# Variants of a nanobody against an Acidisoma monooxygenase

The target is an antibiotic biosynthesis monooxygenase from Acidisoma: MIHVVAILTAKIGHRAALLAALNAVIDDVRAEPGCIEYQPVIDLAHSSVKFGADTLVVIEKWQDQAALDAHNQGDALKTFLEAAKHVLAQADVHLMQAPG

The starting binder, and first lead, is a nanobody: EVQLVESGGGVVQPGGSLRLSCAASGFDFDLYNLYWYRQAAGIERELIASISMVDRKNYVDSVKGRFTISRDNSENTMYLQMNSLRAEDTGLYYCAAGPLTSSADRPQYWGQGTLVTVSS

Predicted complex (target, then binder):
């Protein structure tokens, strides 16, 4: 089980466009072999700001490295990145595992 | 077939400048993070500079202010401008590429390297 925290920061004012690009492929990503969880999230409404108005965090779970590698080479991700490249300012991707 | 081909290496005196190029083919270049690694004799390769698909640049402290990474997506080429070169910059310089969602520790593609020698 590989956990992924993808911290995607849009250009100022462009989070809605970034989210729209992700939503266009999200059902395809969730249907990929070995995708256990794929959920975009933002700061909880009326709570302290942690990531800010331009950041979208994706919480992911993949069965194994082979599933994640296939996702990284897959058409859904490529389609997302083509749409997102003009509105994305930064991406920080963290690969994680259960502590044991 | 994926290729990364470095060029621009050579012999230069301390304080001199070189510009390295990395010509890429066979993959969607504009969707990839790009890296320059350096390997001195007898030492592991070290990451020295990176540039993301969205043009975000990072450098190790030893090259900050002297080296500039850049990319030209229309030419599928990455560059490293190296100024104020020092003897400790001597080594084999590799370009590398990895998709946005892969670990920086595991670039997917590597070039063959170009040699930079800084000596008087």
């Amino acid at each position: 089980m590989i956990h992924v925290v993808a911290i995607l920061t849009a250009k100022i004012g462009h989070r809605a466009a970034l989210l729209a690009a992700l939503n266009a492929v999200i059902d395809d990503v969730r249907a990929e072999p070995g995708c256990i969880e794929y959920q975009p999230v933002i700061d909880l409404a009326h709570s302290s700001v942690k990531f800010g108005a331009d950041t979208l965090v994706v919480i992911e779970k993949w069965q194994d490295q082979a599933a994640l590698d296939a996702h990284n080479q897959g058409d859904a991700l490529k389609t997302f990145l083509e749409a997102a490249k003009h509105v994305l300012a930064q991406a920080d991707v963290h690969l994680m595992q259960a502590p044991g | 077939e994926v290729q990364l081909v470095e060029s621009g290496g050579g012999v230069v005196q301390p304080g001199g400048s070189l510009r390295l190029s990395c010509a890429a083919s066979g993959f969607d270049f504009d969707l990839y993070n790009l890296y320059w690694y350096r390997q001195a004799a007898g030492i592991e390769r070290e990451l020295i500079a990176s540039i993301s698909m969205v043009d975000r640049k990072n450098y190790v402290d030893s090259v900050k202010g002297r080296f500039t990474i850049s990319r030209d997506n229309s030419e599928n080429t990455m560059y490293l401008q190296m100024n104020s070169l020092r003897a400790e910059d001597t080594g084999l310089y590799y370009c590398a590429a990895g998709p946005l969602t892969s670990s920086a520790d595991r670039p997917q593609y590597w070039g063959q390297g170009t040699l930079v020698t800084v000596s008087s």

The site comprises helical target residues between Q65 and K85, the loop residue L88, and strand residues including L8, A89 to V93, and L95. The binder's CDR1 meets the helical surface, CDR2 reaches toward the strand, and CDR3 spans both. Numbering is sequential along each chain, and all mutations are in the binder. Structures and outcomes alike are computed, not measured.

## Round 1

With G to K at position 98, P to T at 99 and L to I at 100, the predicted complex is far less stable than the current lead's. Originally, only binder L100 makes substantial contact, against target L81 and A91. The variant cannot be placed reliably, leaving the cause unresolved.

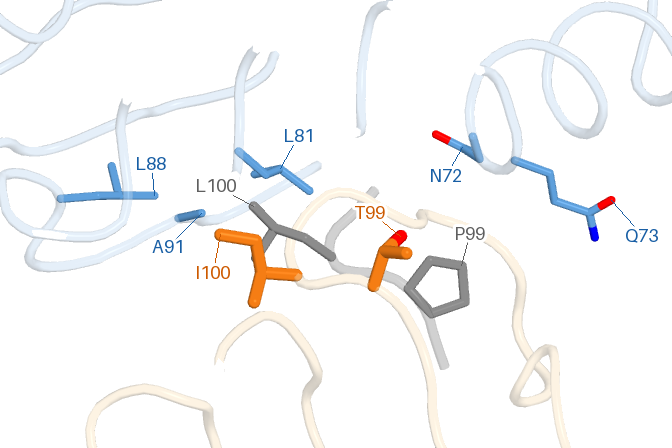
L to I at 100 and P to T at 99 (old side chains gray, new orange), near target N72, L81 and A91 (blue). Throughout, dashed lines are the polar contacts of just the one model drawn; the text follows the consensus of the predictions, so the two can differ.

## Round 2

For R to I at position 56, T to I at 101 and R to L at 106, predicted affinity is compromised. In the lead, R56 and T101 hydrogen-bond to target Q90 and N72, respectively. No dependable pose emerges, but isoleucine side chains cannot form such bonds, which may contribute.

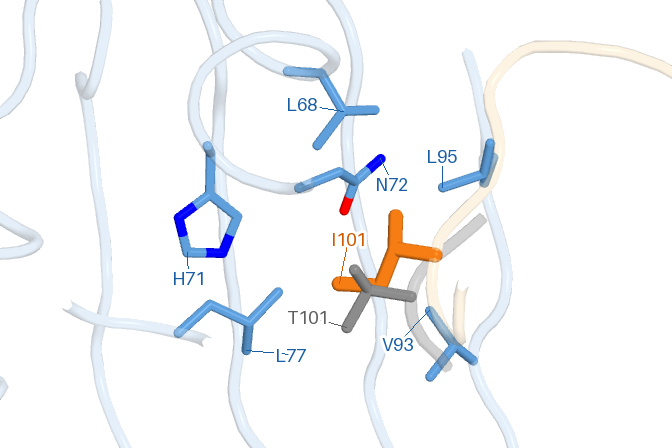
T to I at 101, near target N72, L77 and V93.

## Round 3

L to I at position 100 gives essentially no change in predicted binding. Both isomers rest against target L81 and A91, suggesting that this nonpolar patch accepts either shape. The lead keeps leucine.

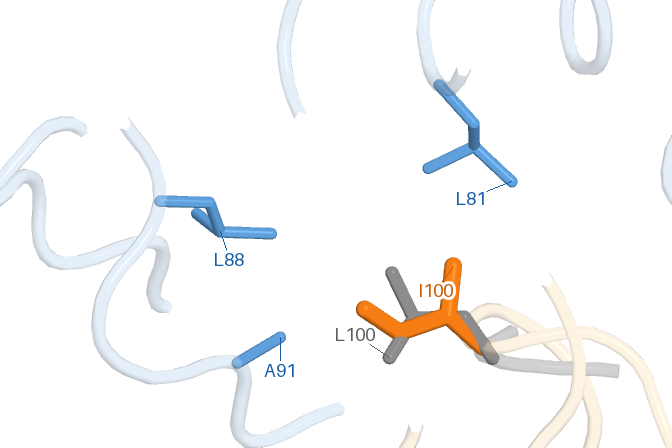
L to I at 100, beside target L81, L88 and A91.

## Round 4

The variant with Y to D at position 32, V to M at 54 and S to R at 102 is predicted to bind about as well. Binder M54 extends valine's contacts with target L88 and A89 to Q90 and A91, while binder R102 pairs with target D69. Position 32 loses a glancing contact with target Q73. The added contacts bring no net benefit, and nothing is retained.

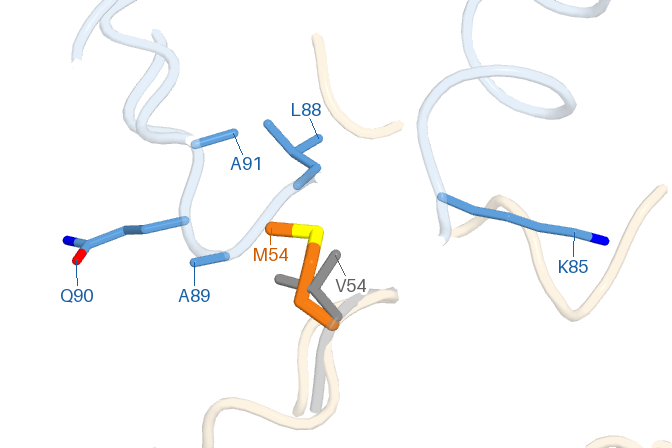
V to M at 54, beside target L88 to A91.

## Round 5

The model suggests that V to A at position 54, T to S at 101 and R to P at 106 greatly hinder recognition. The pose is uncertain. Smaller side chains may weaken the packing of binder 54 against target L88 and A89, and of 101 against L77, while proline could distort CDR3.

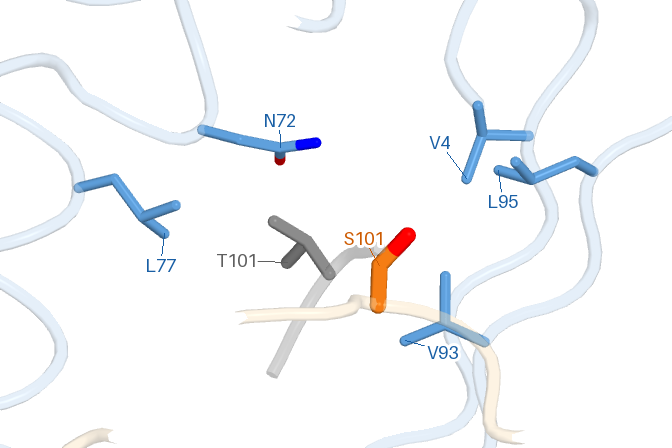
T to S at 101, superimposed on the lead's pose, near target N72 and L77.

## Round 6

With L to N at position 31, the modelled complex appears less stable. This CDR1 leucine lies against target L81 and E82. Although the new contacts are unknown, a polar amide probably replaces that hydrocarbon surface poorly.

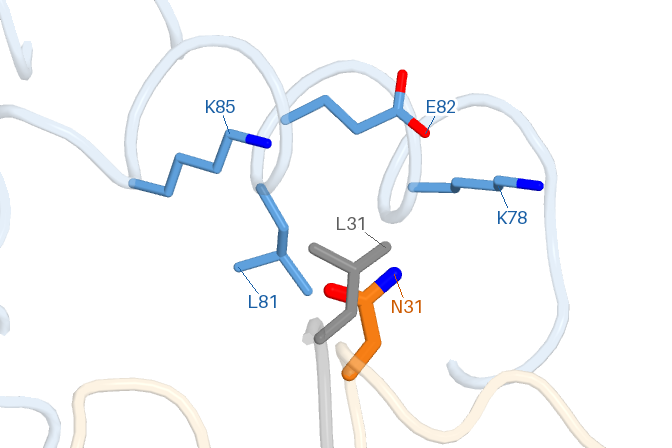
L to N at 31, beside target L81 and E82.

## Round 7

For V to Y at position 54, expected affinity is reduced. The CDR2 valine sits against target L88 and A89. A rigid aromatic ring may fit less easily than the flexible methionine of round 4, though no reliable pose confirms this.

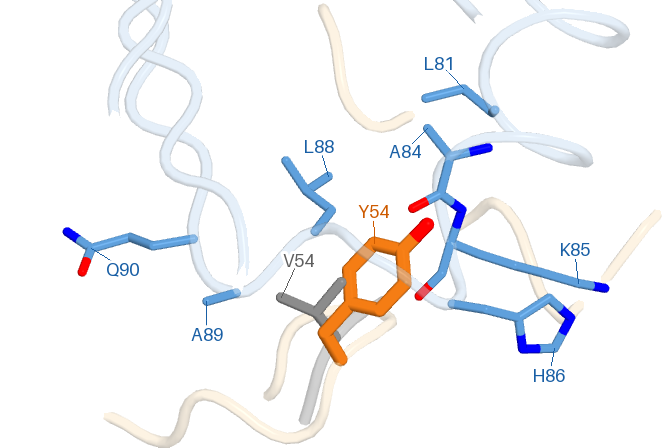
V to Y at 54, overlaid on the lead's pose, near target K85, L88 and A89.

## Round 8

V to T at position 54, P to T at 99 and T to S at 101 leave predicted binding about the same. Binder T54 preserves valine's contacts, T99 hydrogen-bonds to the backbone of target N72, and S101 bonds to N72 through its own backbone but loses the packing against target L77. Binder L31 also gains contact with target K85. Gains and losses may cancel, and the lead stands.

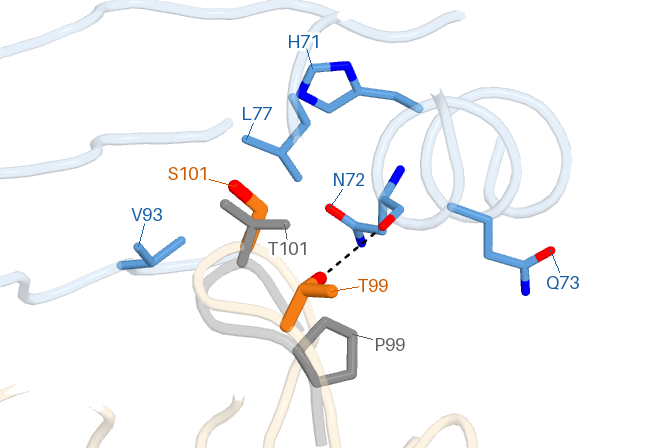
T to S at 101 and P to T at 99, near target N72 and L77.

## Round 9

The variant with D to K at position 30, L to F at 31 and S to G at 103 is expected to bind worse. Its placement is unclear. Lysine could repel target K85, the salt-bridge partner of binder D30, but altered packing at target L81 and E82 (position 31) or L95 (position 103) might also matter.

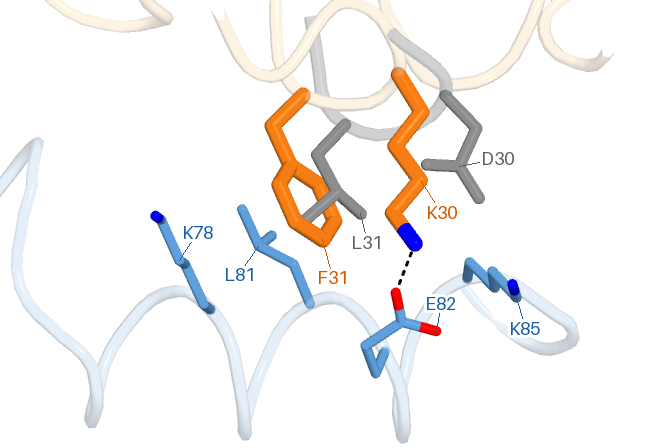
L to F at 31 and D to K at 30, near target L81, E82 and K85.

## Round 10

The model suggests that S to R at position 102 hardly affects recognition. Serine grazes target N72, whereas arginine forms a salt bridge with target D69. Binder L100 and T101 lose their packing against target L81 and L77, perhaps offsetting that gain. The mutation is not kept.

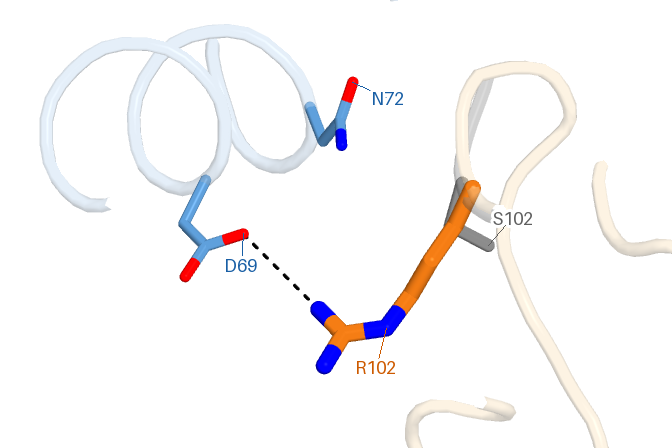
S to R at 102, with target D69 and N72.

## Round 11

With D to Y at position 30, M to N at 53 and T to L at 101, the computed complex appears less stable. Binder D30 and M53 originally engage target K85, and T101 bonds to target N72. Either region could suffer, but the variant's geometry is too uncertain to say.

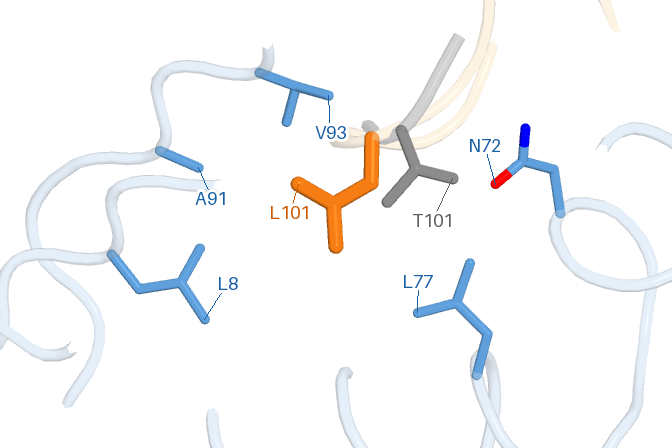
T to L at 101, near target N72, L77 and V93.

## Round 12

For P to V at position 99, predicted affinity is greatly improved. Proline only brushes target N72 and Q73, whereas valine packs against N72 and L77, although binder T101 loses its L77 contact. The branched nonpolar side chain probably fits this helical surface better, and removing proline may also relax CDR3. This variant becomes the current lead.

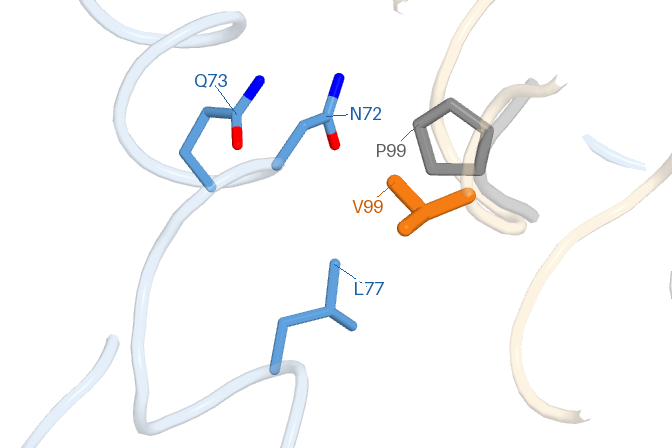
P to V at 99, beside target N72, Q73 and L77.

## Round 13

R to S at position 106 yields no appreciable change in predicted binding. In the current lead, R106 lies against target Q65 and forms a salt bridge with D69. Serine loses both, while binder T101 gains contact with target V93. As in round 10, pairing with D69 seems to add little. The lead is unchanged.

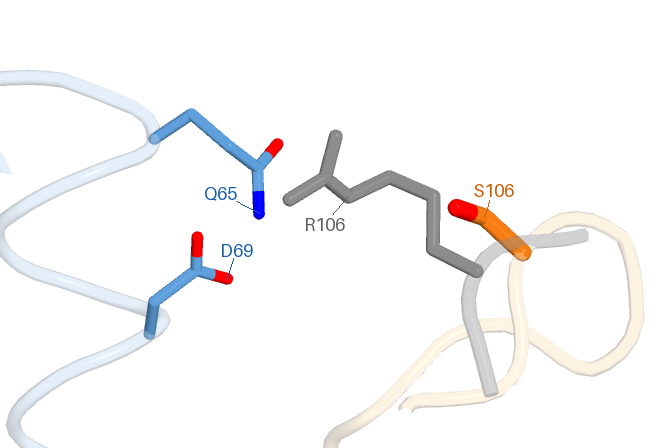
R to S at 106, with target Q65 and D69.

## Round 14

The variant with N to K at position 58, L to I at 100 and S to G at 103 is predicted to bind better. Binder I100 keeps target L81 and A91 and adds V93, which binder T101 now also reaches. K58 of the binder skims target D92, and G103 gives up a marginal contact with target L95. Fuller nonpolar packing may help, but isoleucine alone is neutral in round 3, so no single mutation earns the credit. All three enter the current lead.

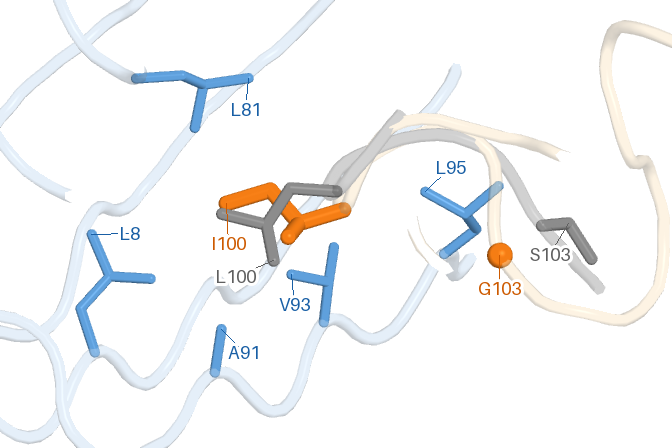
L to I at 100 and S to G at 103, near target L81, A91, V93 and L95.

## Round 15

The model suggests that D to L at position 30, T to V at 101 and Y to D at 109 severely hinder recognition. The first two remove groups suited to bonding with target K85 and N72, while binder Y109 has no consistent target contact. Without a trustworthy pose, those polar losses remain only a plausible explanation.

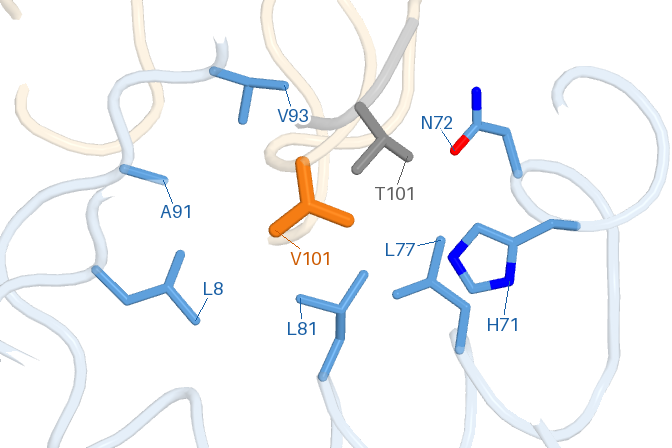
T to V at 101, near target N72, L77 and V93.

## Round 16

With T to N at position 101, the predicted complex appears less stable. The hydrogen bond moves from target N72 to H71, and the packing from V93 to L77. Threonine's compact pairing of hydroxyl and methyl groups apparently suits this spot better than a longer amide.

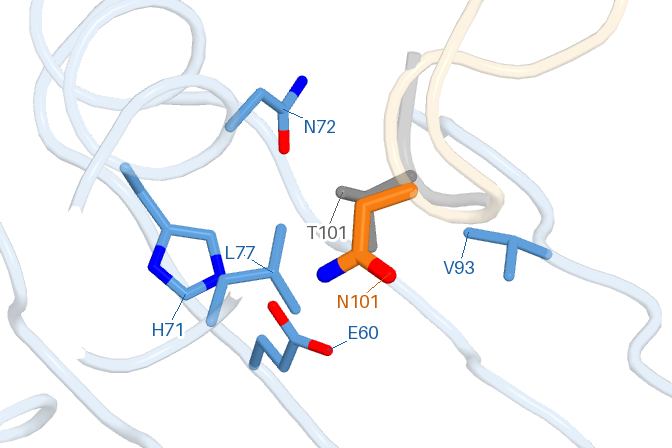
T to N at 101, among target H71, N72, L77 and V93.

## Round 17

For V to T at position 99, computed affinity falls sharply. Threonine still meets target L77 and L81 but no longer packs against N72, and binder T101 loses target V93. Since the two side chains are similar in shape, placing a hydroxyl against leucines is the likely penalty.

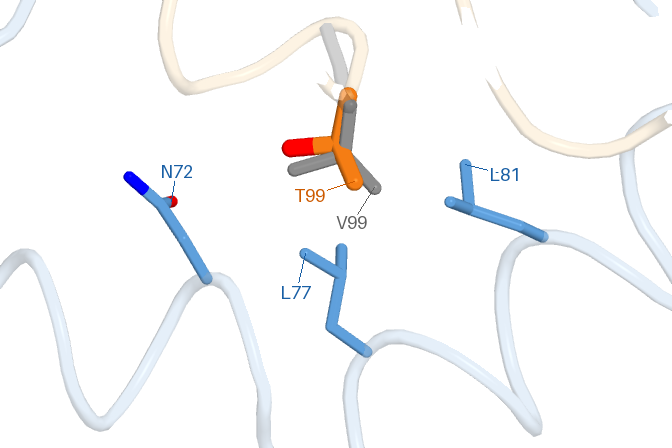
V to T at 99, beside target N72, L77 and L81.

## Round 18

V to T at position 99, I to L at 100 and T to S at 101 give a far worse predicted binder. Its T99 and S101 make only faint contacts, the hydrogen bond from 101 to target N72 disappears, and L100 misses target V93. Round 17 suggests that the mutation at 99 could suffice for a large loss.

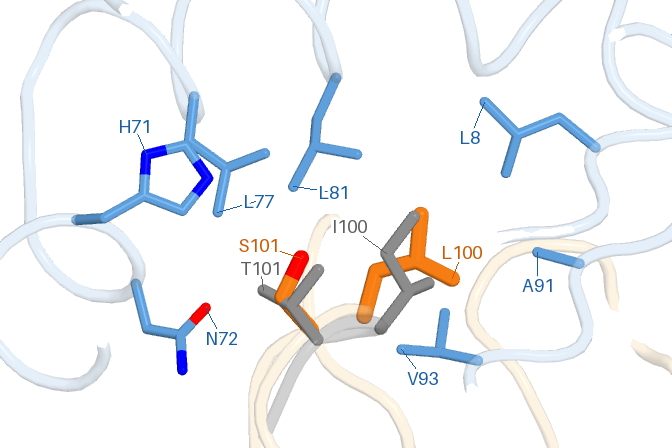
I to L at 100 and T to S at 101, near target N72, L81 and V93.

## The best design and what the predictions favor

The round 14 variant, carrying K58, V99, I100 and G103, ranks highest, with a confidently modelled interface and far better predicted binding than the start.

Its sequence is: EVQLVESGGGVVQPGGSLRLSCAASGFDFDLYNLYWYRQAAGIERELIASISMVDRKKYVDSVKGRFTISRDNSENTMYLQMNSLRAEDTGLYYCAAGVITSGADRPQYWGQGTLVTVSS

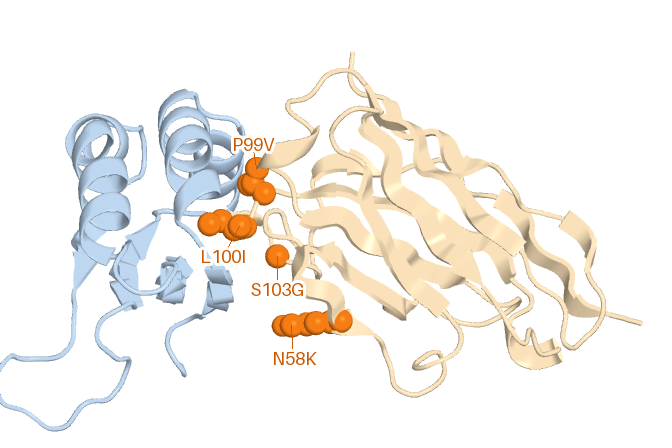
The final complex, with the target pale blue, the binder pale orange and side chains that differ from the start as orange spheres.

The predictions favor compact nonpolar packing by CDR3 across target L77, L81, A91 and V93. Valine at binder position 99 has the clearest support. Beside it, they favor an aliphatic residue at 100, isoleucine in the best design, and threonine at 101 to bond with target N72. Leucine at 31 and a modest side chain at 54 extend the packing. Binder D30 and M53 meet target K85, and binder R56 bonds to target Q90, though none is tested alone.

The predictions argue against polar replacements for binder V99 or L31, tyrosine at 54 and asparagine at 101. Salt bridges to target D69 bring no evident gain, so an added contact should not be assumed to improve a design.